Mutating an antibody Fv against the KorC repressor

Target, the KorC repressor protein of Halopseudomonas xinjiangensis: MEIPPPYTPKQAYVPTVSLLPYDGGWQAPDREAVRAVLTKAKLDPRLASDFLGVSRKEVNRWTTGEGDVPFACWALLCWRAGVGFTEVWW

Starting Fv, numbered sequentially along each chain (H: heavy, L: light): VH: QVQLVQSGAEVKKPGASVKVSCKASGYTITSNPMSWVRQAPGQGLEWMGVIKKDGETKYAQKLQGRVTMTTDTSTSTAYMELRSLRSDDTAVYYCARIDKTAMDVWGQGTTVTVSS VL: DIQMTQSPSSLSASVGDRVTITCRASEDVYVYLSWYQQKPGKAPKLLIYAAEALQTGVPSRFSGSGSGTDFTLTISSLQPEDFATYYCQQQPKGFTFGQGTKLEIK

Backbone model:
């Protein structure tokens, strides 16, 4: 059995293409960006579930990479975390 | 291929108006906001305003009341009209499409000269 | 209104040099900053959008970085065709351009 190498967490980085408008080139973030924004917004999966009105199971899917976070949820998370989507609605 | 082609050079007297056209091809003109930018001789770029996808406009404060931006979807053409011209309105005027929160495609520029 | 200040206002550099131009916003613009190149007599050309994303067709020697109020455009190895004036622009606070940086090739 192969044991994976030790994991060193990346610094909190949000790809800037995930902060573009939905119809202006938006690309869904990866799980590392989701985790970073949740940390910056001070949300664990339960609190994020309550904030977004989605199941905790869905939030966990985003944090593990099993599913992409929807644009609207991502925009709200980024807005709460102060990383984008403020003052750019044109 | 996305392209913006502007109307030709204009010479105007103070107090007149100018209307610059910007014909879009290679995309649907209402799919993106359109911005207008001017550049006086030897100077930097100055944002003038934007017409959004829904037709709402926002103008630079110094131009509020003197500028109107419109779109004619039947001809795929955007227009910028500047009224009550002064000599310091002498500049090259550009239209630019906004995409990805940036001005990704620019017209070739229209020189407007305001002189007595 | 927000102020966008570029540094330096002008510089001379040799082919092959690494060149860095900075842009400072007087208010938080998050990542919504773009960089443009303009050659004499021509319209500006988009280089970088969203602070760090390279526009299609732009050589990889151009890169952008920063967020919030402090942003950098870097040319890793200057080429003769890079003689131009460079502008930053923010979108969220009224589409303000920086005053420009004139790059002269020695």
């Amino acid at each position: 059995m192969e044991i994976p190498p030790p994991y060193t967490p990346k610094q909190a980085y949000v790809p800037t293409v995930s902060l573009l408008p939905y119809d202006g080139g938006w690309q869904a973030p990866d799980r590392e960006a989701v985790r970073a924004v949740l940390t910056k917004a001070k949300l664990d999966p339960r609190l994020a579930s309550d904030f977004l009105g989605v199941s905790r199971k869905e939030v966990n899917r985003w944090t593990t990479g099993e599913g992409d976070v929807p644009f609207a949820c991502w925009a709200l998370l980024c807005w709460r975390a102060g990383v984008g989507f403020t003052e750019v609605w044109w | 291929q996305v392209q913006l082609v502007q109307s030709g050079a204009e010479v105007k007297k103070p107090g007149a108006s100018v209307k610059v056209s910007c014909k879009a091809s290679g995309y649907t003109i209402t799919s993106n906001p359109m911005s207008w930018v001017r550049q006086a001789p030897g100077q930097g770029l100055e944002w003038m305003g934007v017409i959004k996808k829904d037709g709402e406009t926002k103008y630079a404060q110094k131009l509020q009341g003197r500028v109107t931006m419109t779109t004619d979807t039947s001809t795929s053409t955007a227009y910028m009209e500047l009224r009550s011209l002064r000599s310091d309105d002498t500049a090259v005027y550009y239209c630019a499409r906004i995409d990805k929160t940036a001005m990704d495609v620019w017209g070739q520029g229209t020189t407007v000269t305001v002189s007595s | 209104d927000i102020q966008m200040t570029q540094s330096p206002s002008s510089l001379s550099a040799s082919v092959g040099d690494r060149v860095t131009i900075t842009c400072r916003a007087s208010e938080d613009v998050y990542v919504y900053l773009s960089w443009y190149q303009q050659k004499p007599g021509k319209a500006p050309k988009l280089l970088i959008y969203a602070a760090e994303a390279l526009q299609t067709g732009v050589p990889s020697r151009f890169s952008g970085s920063g967020s919030g109020t402090d942003f950098t455009l870097t040319i890793s190895s200057l080429q003769p065709e890079d003689f131009a004036t460079y502008y930053c622009q923010q979108q969220p606070k009224g589409f303000t351009f920086g005053q420009g940086t004139k790059l002269e090739i020695k």

All structures and outcomes here are computational predictions, not experimental measurements.

Round 1 tried H:K53R/L:Y49R. H:Lys53 formed a salt bridge with target Asp23, and framework residue L:Tyr49 grazed target Leu20. The calculation strongly disfavored the pair. No reliable pose emerged, so neither arginine could be blamed individually.

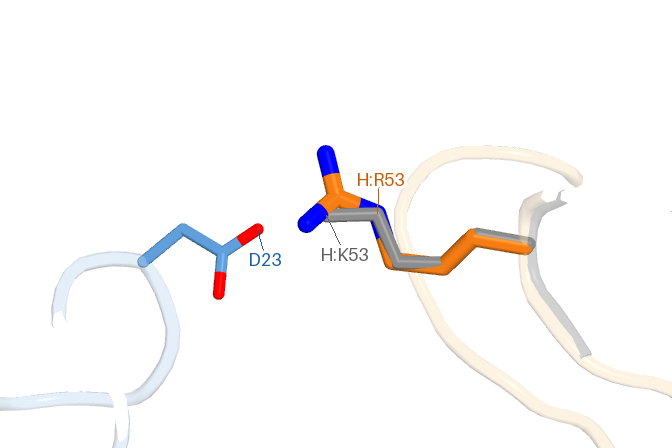
H:K53R overlaid on the parent's pose near target Asp23, with the old side chain gray, the new one orange and target residues blue. These views use one predicted model apiece and draw its polar contacts as dashes; the text counts only contacts that most of the models share.

Round 2 was H:K100L/L:E52D. H:Lys100 lay against target Leu20, while L:Glu52 hydrogen-bonded to target Tyr13 and Thr16. This was heavily disfavored, and the binding mode became uncertain. Aspartate's shorter reach or the loss of lysine's long chain may have mattered.

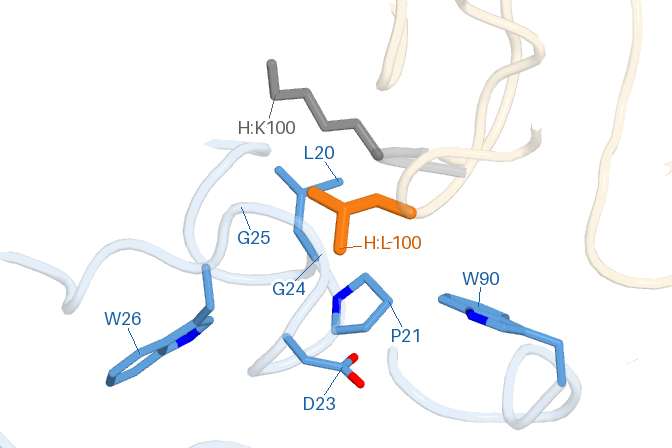
H:K100L overlaid on the parent's pose, with target Leu20, Pro21 and Gly24.

In round 3, H:T101V/L:F95S changed a CDR-H3 threonine resting on target Leu20 and Pro21, and a CDR-L3 phenylalanine without lasting target contact. The calculation favored it, making it the parent. H:Val101 kept both neighbors, and L:Ser95 made no consistent contact. Trading a hydroxyl for a methyl plausibly suited that nonpolar patch, though neither mutation was tried alone.

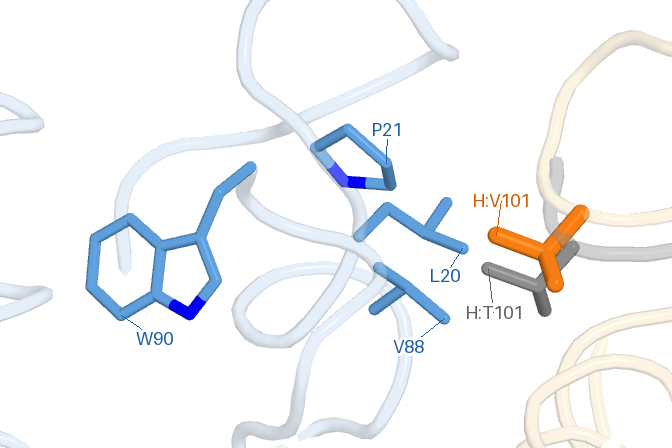
H:T101V beside target Leu20 and Pro21.

Round 4 brought L:Y49H/L:E52M. The tyrosine brushed target Val17 and Leu20, and the glutamate hydrogen-bonded to target Tyr13 and Thr16. The variant was strongly disfavored and could not be placed reliably. Methionine's inability to replace those bonds perhaps contributed.

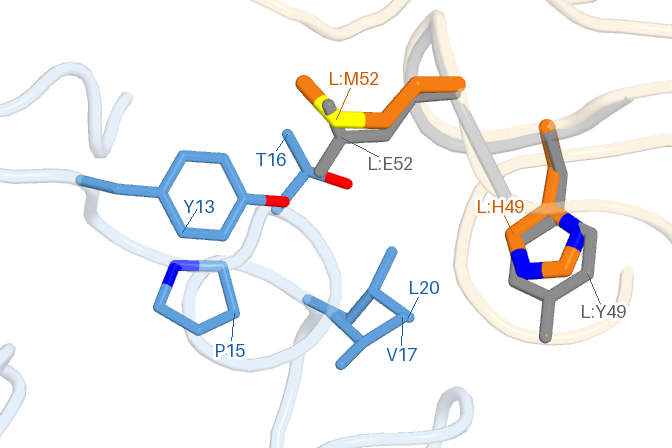
L:Y49H/L:E52M overlaid on the parent's pose, near target Tyr13, Thr16, Val17 and Leu20.

Round 5 tested H:D99F/L:G94S. H:Asp99 skimmed target Asp23, Gly24 and Gly25, and L:Gly94 had no persistent contact. This pair was favored and carried forward. H:Phe99 settled onto both glycines, L:Ser94 stayed off the target, and L:Tyr32 lost target Val88. Glycines expose flat backbone that suits a ring, and removing a charge near Asp23 may have helped, although the serine's share was unknown.

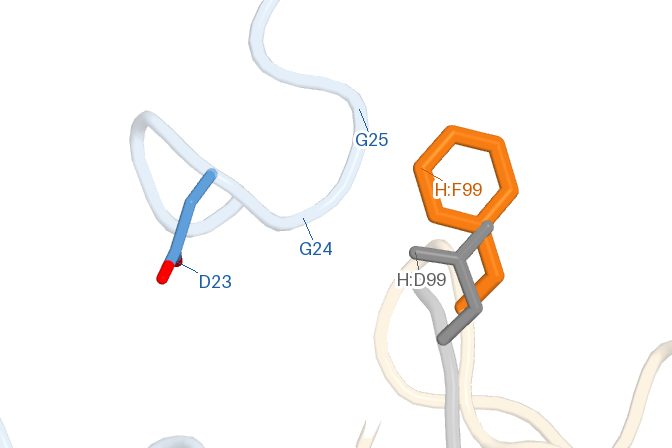
H:D99F with target Asp23, Gly24 and Gly25.

Round 6 made one mutation, L:Y32I. This CDR-L1 tyrosine hydrogen-bonded to the backbone of target Leu19 and pressed against Leu19, Thr86 and Trp89. The calculation disfavored it by a wide margin. Isoleucine only grazed target Leu20, and contacts from H:Phe99, H:Lys100 and L:Ser95 also disappeared. Tyrosine's reach and hydroxyl apparently anchored the surrounding interface.

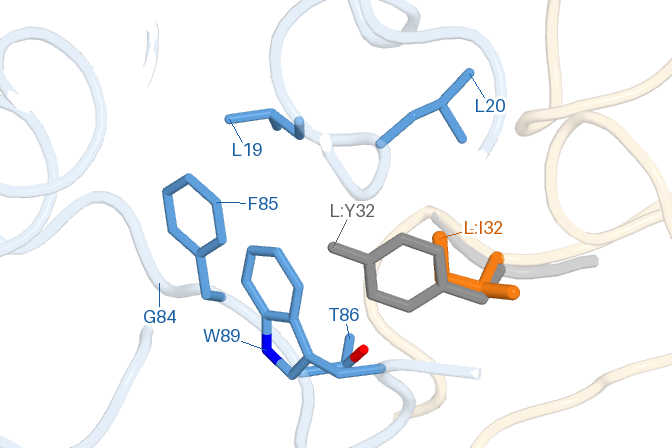
L:Y32I with target Leu19, Leu20, Thr86 and Trp89.

Round 7 combined L:Y30N/L:S95F. L:Tyr30 covered target Gly84 and Thr86, and L:Ser95 now touched target Trp90. The calculation was essentially indifferent, so the parent stayed. L:Asn30 made only faint contact, L:Phe95 still met Trp90, and L:Pro92 gained target Glu87 while H:Trp47 lost Trp90. Either both changes were tolerated or they offset each other.

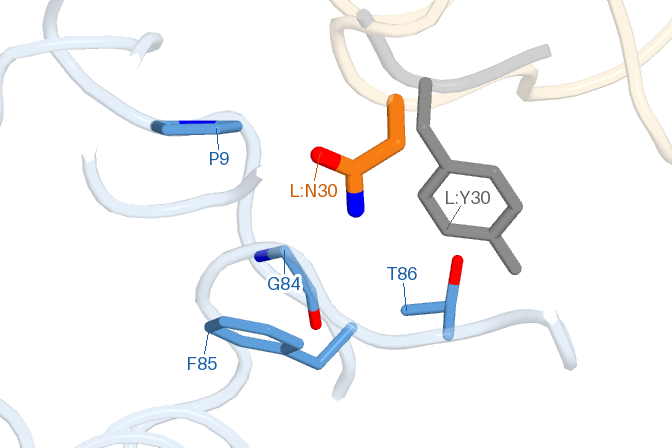
L:Y30N near target Gly84 and Thr86.

In round 8, H:F99D/L:P92R replaced the ring on target Gly24 and Gly25 and a proline just touching target Val88. It was disfavored. L:Arg92 made a backbone hydrogen bond to target Trp89, but H:Asp99 held no stable contact and H:Lys100 lost its backbone bond to Gly24. Loosening CDR-H3 probably outweighed any gain.

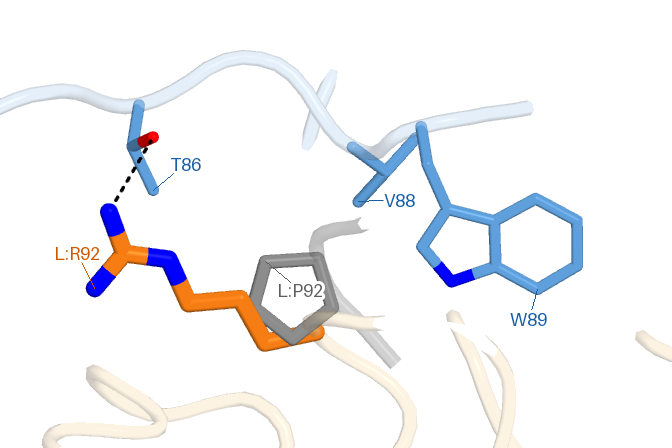
L:P92R with target Thr86, Val88 and Trp89.

Round 9 tried H:F99Y/L:Y49K, changing the same phenylalanine on the glycines and the tyrosine bordering target Val17 and Leu20. The calculation came down heavily against it and gave no trustworthy pose. An added hydroxyl or a charge beside nonpolar residues could have been responsible.

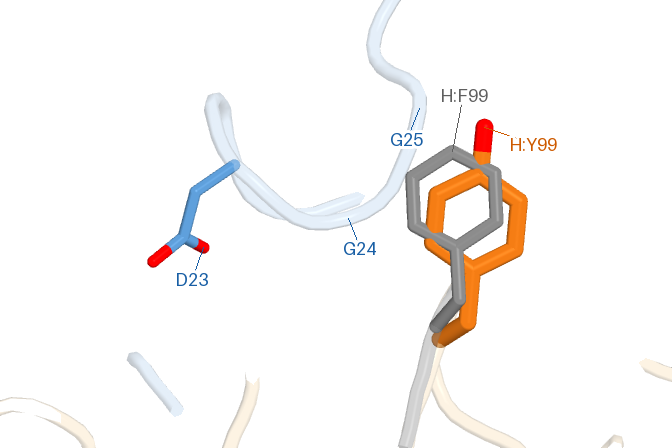
H:F99Y near target Asp23, Gly24 and Gly25.

Round 10 was L:Y32L/L:P92S, replacing the tyrosine bonded to target Leu19 and the proline near target Val88. The result was disfavored. The pose shifted, with L:Leu32 resting on target Thr86, L:Ser92 disengaged and H:Phe99 off both glycines. Like isoleucine, leucine could not supply tyrosine's hydrogen bond, a likely cause.

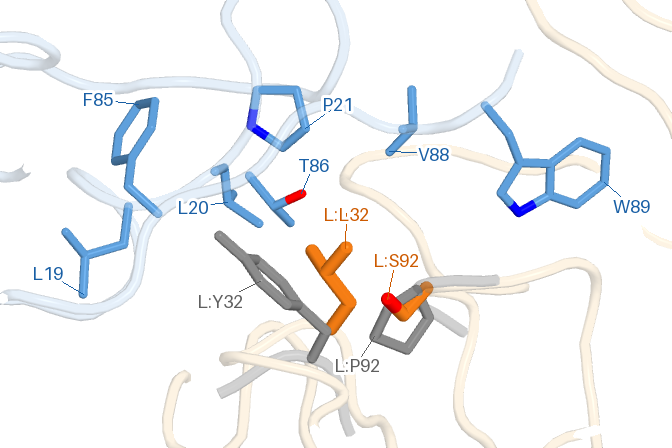
L:Y32L/L:P92S with target Leu19, Thr86, Val88 and Trp89.

Round 11 paired L:E52D/L:P92R. The glutamate hydrogen-bonded to target Thr16, and the proline lightly touched target Val88. The calculation disfavored this combination. L:Asp52 kept the bond, but L:Arg92 only skimmed target Thr86 and Trp89, and packing on target Leu19 and Trp90 was lost elsewhere. Arginine may have fitted poorly, though it was never tested alone.

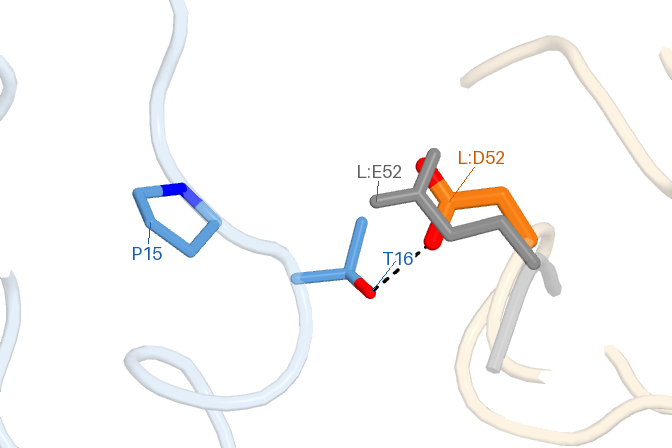
L:E52D beside target Pro15 and Thr16.

Round 12 made L:P92V alone, at the proline grazing target Val88. It was favored and became the parent. L:Val92 formed a main-chain hydrogen bond with target Trp89, and H:Pro33, H:Val50 and H:Lys58 packed on Trp89 as some heavy-chain contacts with Trp90 faded. Replacing proline frees a backbone NH, but the serine and arginine variants had that too, so valine's compact, branched shape may also have mattered.

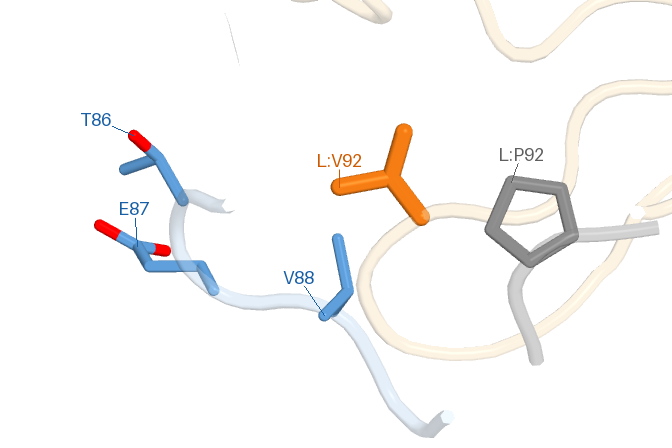
L:P92V with target Thr86, Glu87 and Val88.

Round 13 tested H:K53R/L:Y49T, altering the salt bridge to target Asp23 and the light contact with target Val17 and Leu20. It was strongly disfavored, with no dependable pose. As in round 1, keeping the positive charge was not enough, and the two mutations could not be separated.

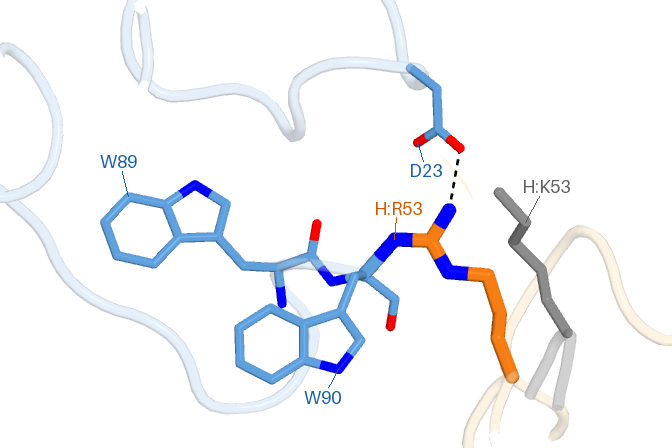
H:K53R with target Asp23, Trp89 and Trp90.

In round 14, L:Y30W/L:V31I enlarged a tyrosine lying across target Gly82, Val83, Gly84 and Thr86, and a valine against target Thr16 and Leu19. The calculation sharply disfavored it and found no convincing placement. Crowding was one possible reason.

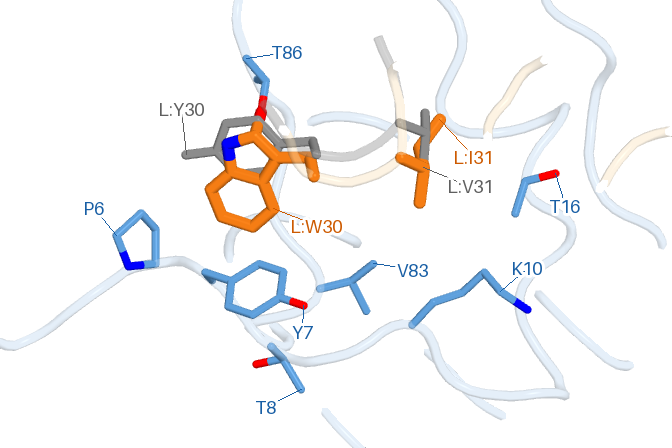
L:Y30W/L:V31I near target Thr16, Val83 and Thr86.

Round 15 tried H:F99D/L:Q91R. H:Phe99 covered the target's glycine pair, and L:Gln91 hydrogen-bonded to target Trp89 and, through backbone, Trp90. This was strongly disfavored. The pose moved, H:Asp99 disengaged, L:Arg91 merely packed on Trp90, and several heavy-chain contacts with Trp89 vanished. Two footholds had probably been weakened together.

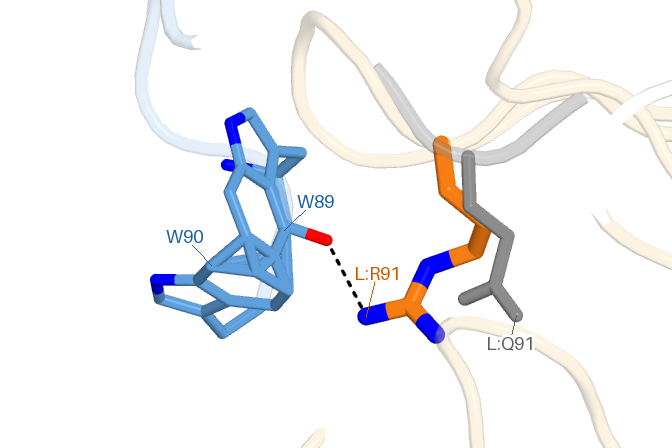
L:Q91R beside target Trp89 and Trp90.

Round 16 was L:Y30P/L:V31T, changing the tyrosine over the target's Gly82 to Thr86 stretch and the valine on target Thr16 and Leu19. The calculation disfavored it heavily. L:Thr31 kept those contacts, but L:Pro30 hardly reached Thr86, L:Tyr32 lost its packing on Leu19, and heavy-chain packing slid from target Trp89 to Trp90. Since the asparagine variant had been tolerated, proline's backbone constraint seemed a likelier cause than losing the ring.

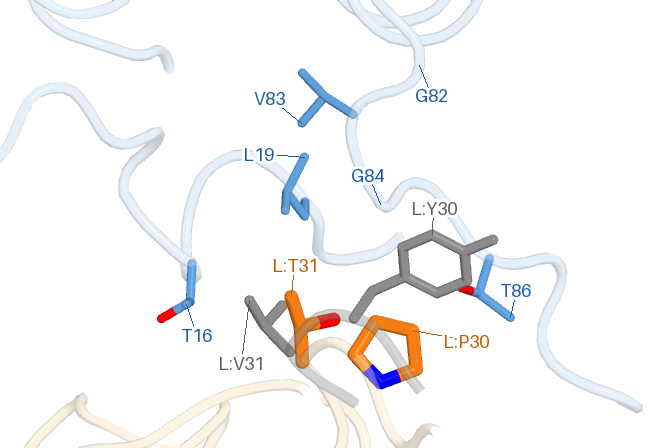
L:Y30P/L:V31T with target Thr16, Leu19, Gly84 and Thr86.

Round 17 combined L:Y32Q/L:Y49F. L:Tyr32 bonded to the backbone of target Leu19 and Phe85 and packed on Leu19, Gly84, Val88 and Trp90, while L:Tyr49 skimmed target Val17 and Leu20. The pair was strongly disfavored. In a shifted pose, L:Gln32 rested on target Thr86 and L:Phe49 just reached Val17. A polar side chain apparently could not substitute for the phenolic ring.

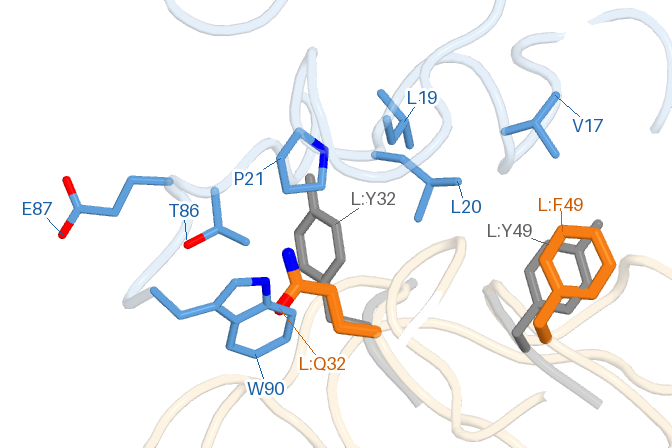
L:Y32Q/L:Y49F with target Val17, Leu19, Leu20 and Thr86.

The best design came from round 12 and carried H:D99F/H:T101V/L:P92V/L:G94S/L:F95S. The calculation strongly favored it over the start and modelled its interface with confidence.

Its sequence: VH: QVQLVQSGAEVKKPGASVKVSCKASGYTITSNPMSWVRQAPGQGLEWMGVIKKDGETKYAQKLQGRVTMTTDTSTSTAYMELRSLRSDDTAVYYCARIFKVAMDVWGQGTTVTVSS VL: DIQMTQSPSSLSASVGDRVTITCRASEDVYVYLSWYQQKPGKAPKLLIYAAEALQTGVPSRFSGSGSGTDFTLTISSLQPEDFATYYCQQQVKSSTFGQGTKLEIK

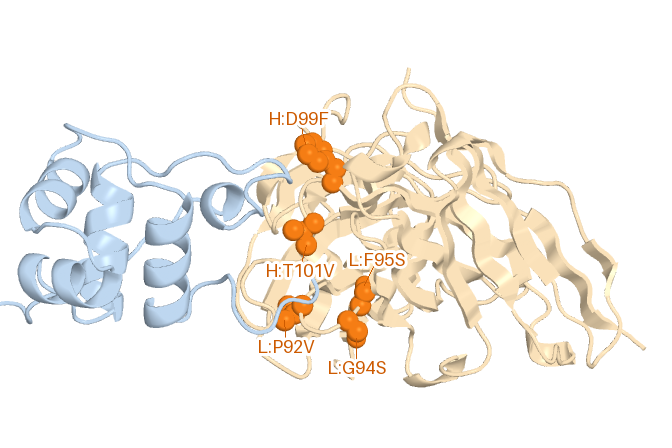
The final complex, target pale blue and binder pale orange, with mutated side chains as orange spheres.

For this target, the predictions favored tyrosine at L:32, bridging the backbone of target Leu19 and Phe85, and valine at L:92, bonding to the backbone of target Trp89. As parts of pairs, they favored phenylalanine at H:99 over target Gly24 and Gly25, and valine at H:101 against target Leu20 and Pro21. The modelled interface also used L:Gln91 and heavy-chain packing around target Trp89, L:Glu52 near target Tyr13 and Thr16, and salt bridges from H:Lys53 to target Asp23 and L:Lys93 to target Glu87.

The predictions argued against replacing L:Tyr32 and, less cleanly, against aspartate at H:99, arginine at H:53, L:91 or L:92, and proline or added bulk at L:30 and L:31. Every variant that changed L:Tyr49 was strongly disfavored despite its light contact, so it looked safest left alone, although it was never mutated by itself.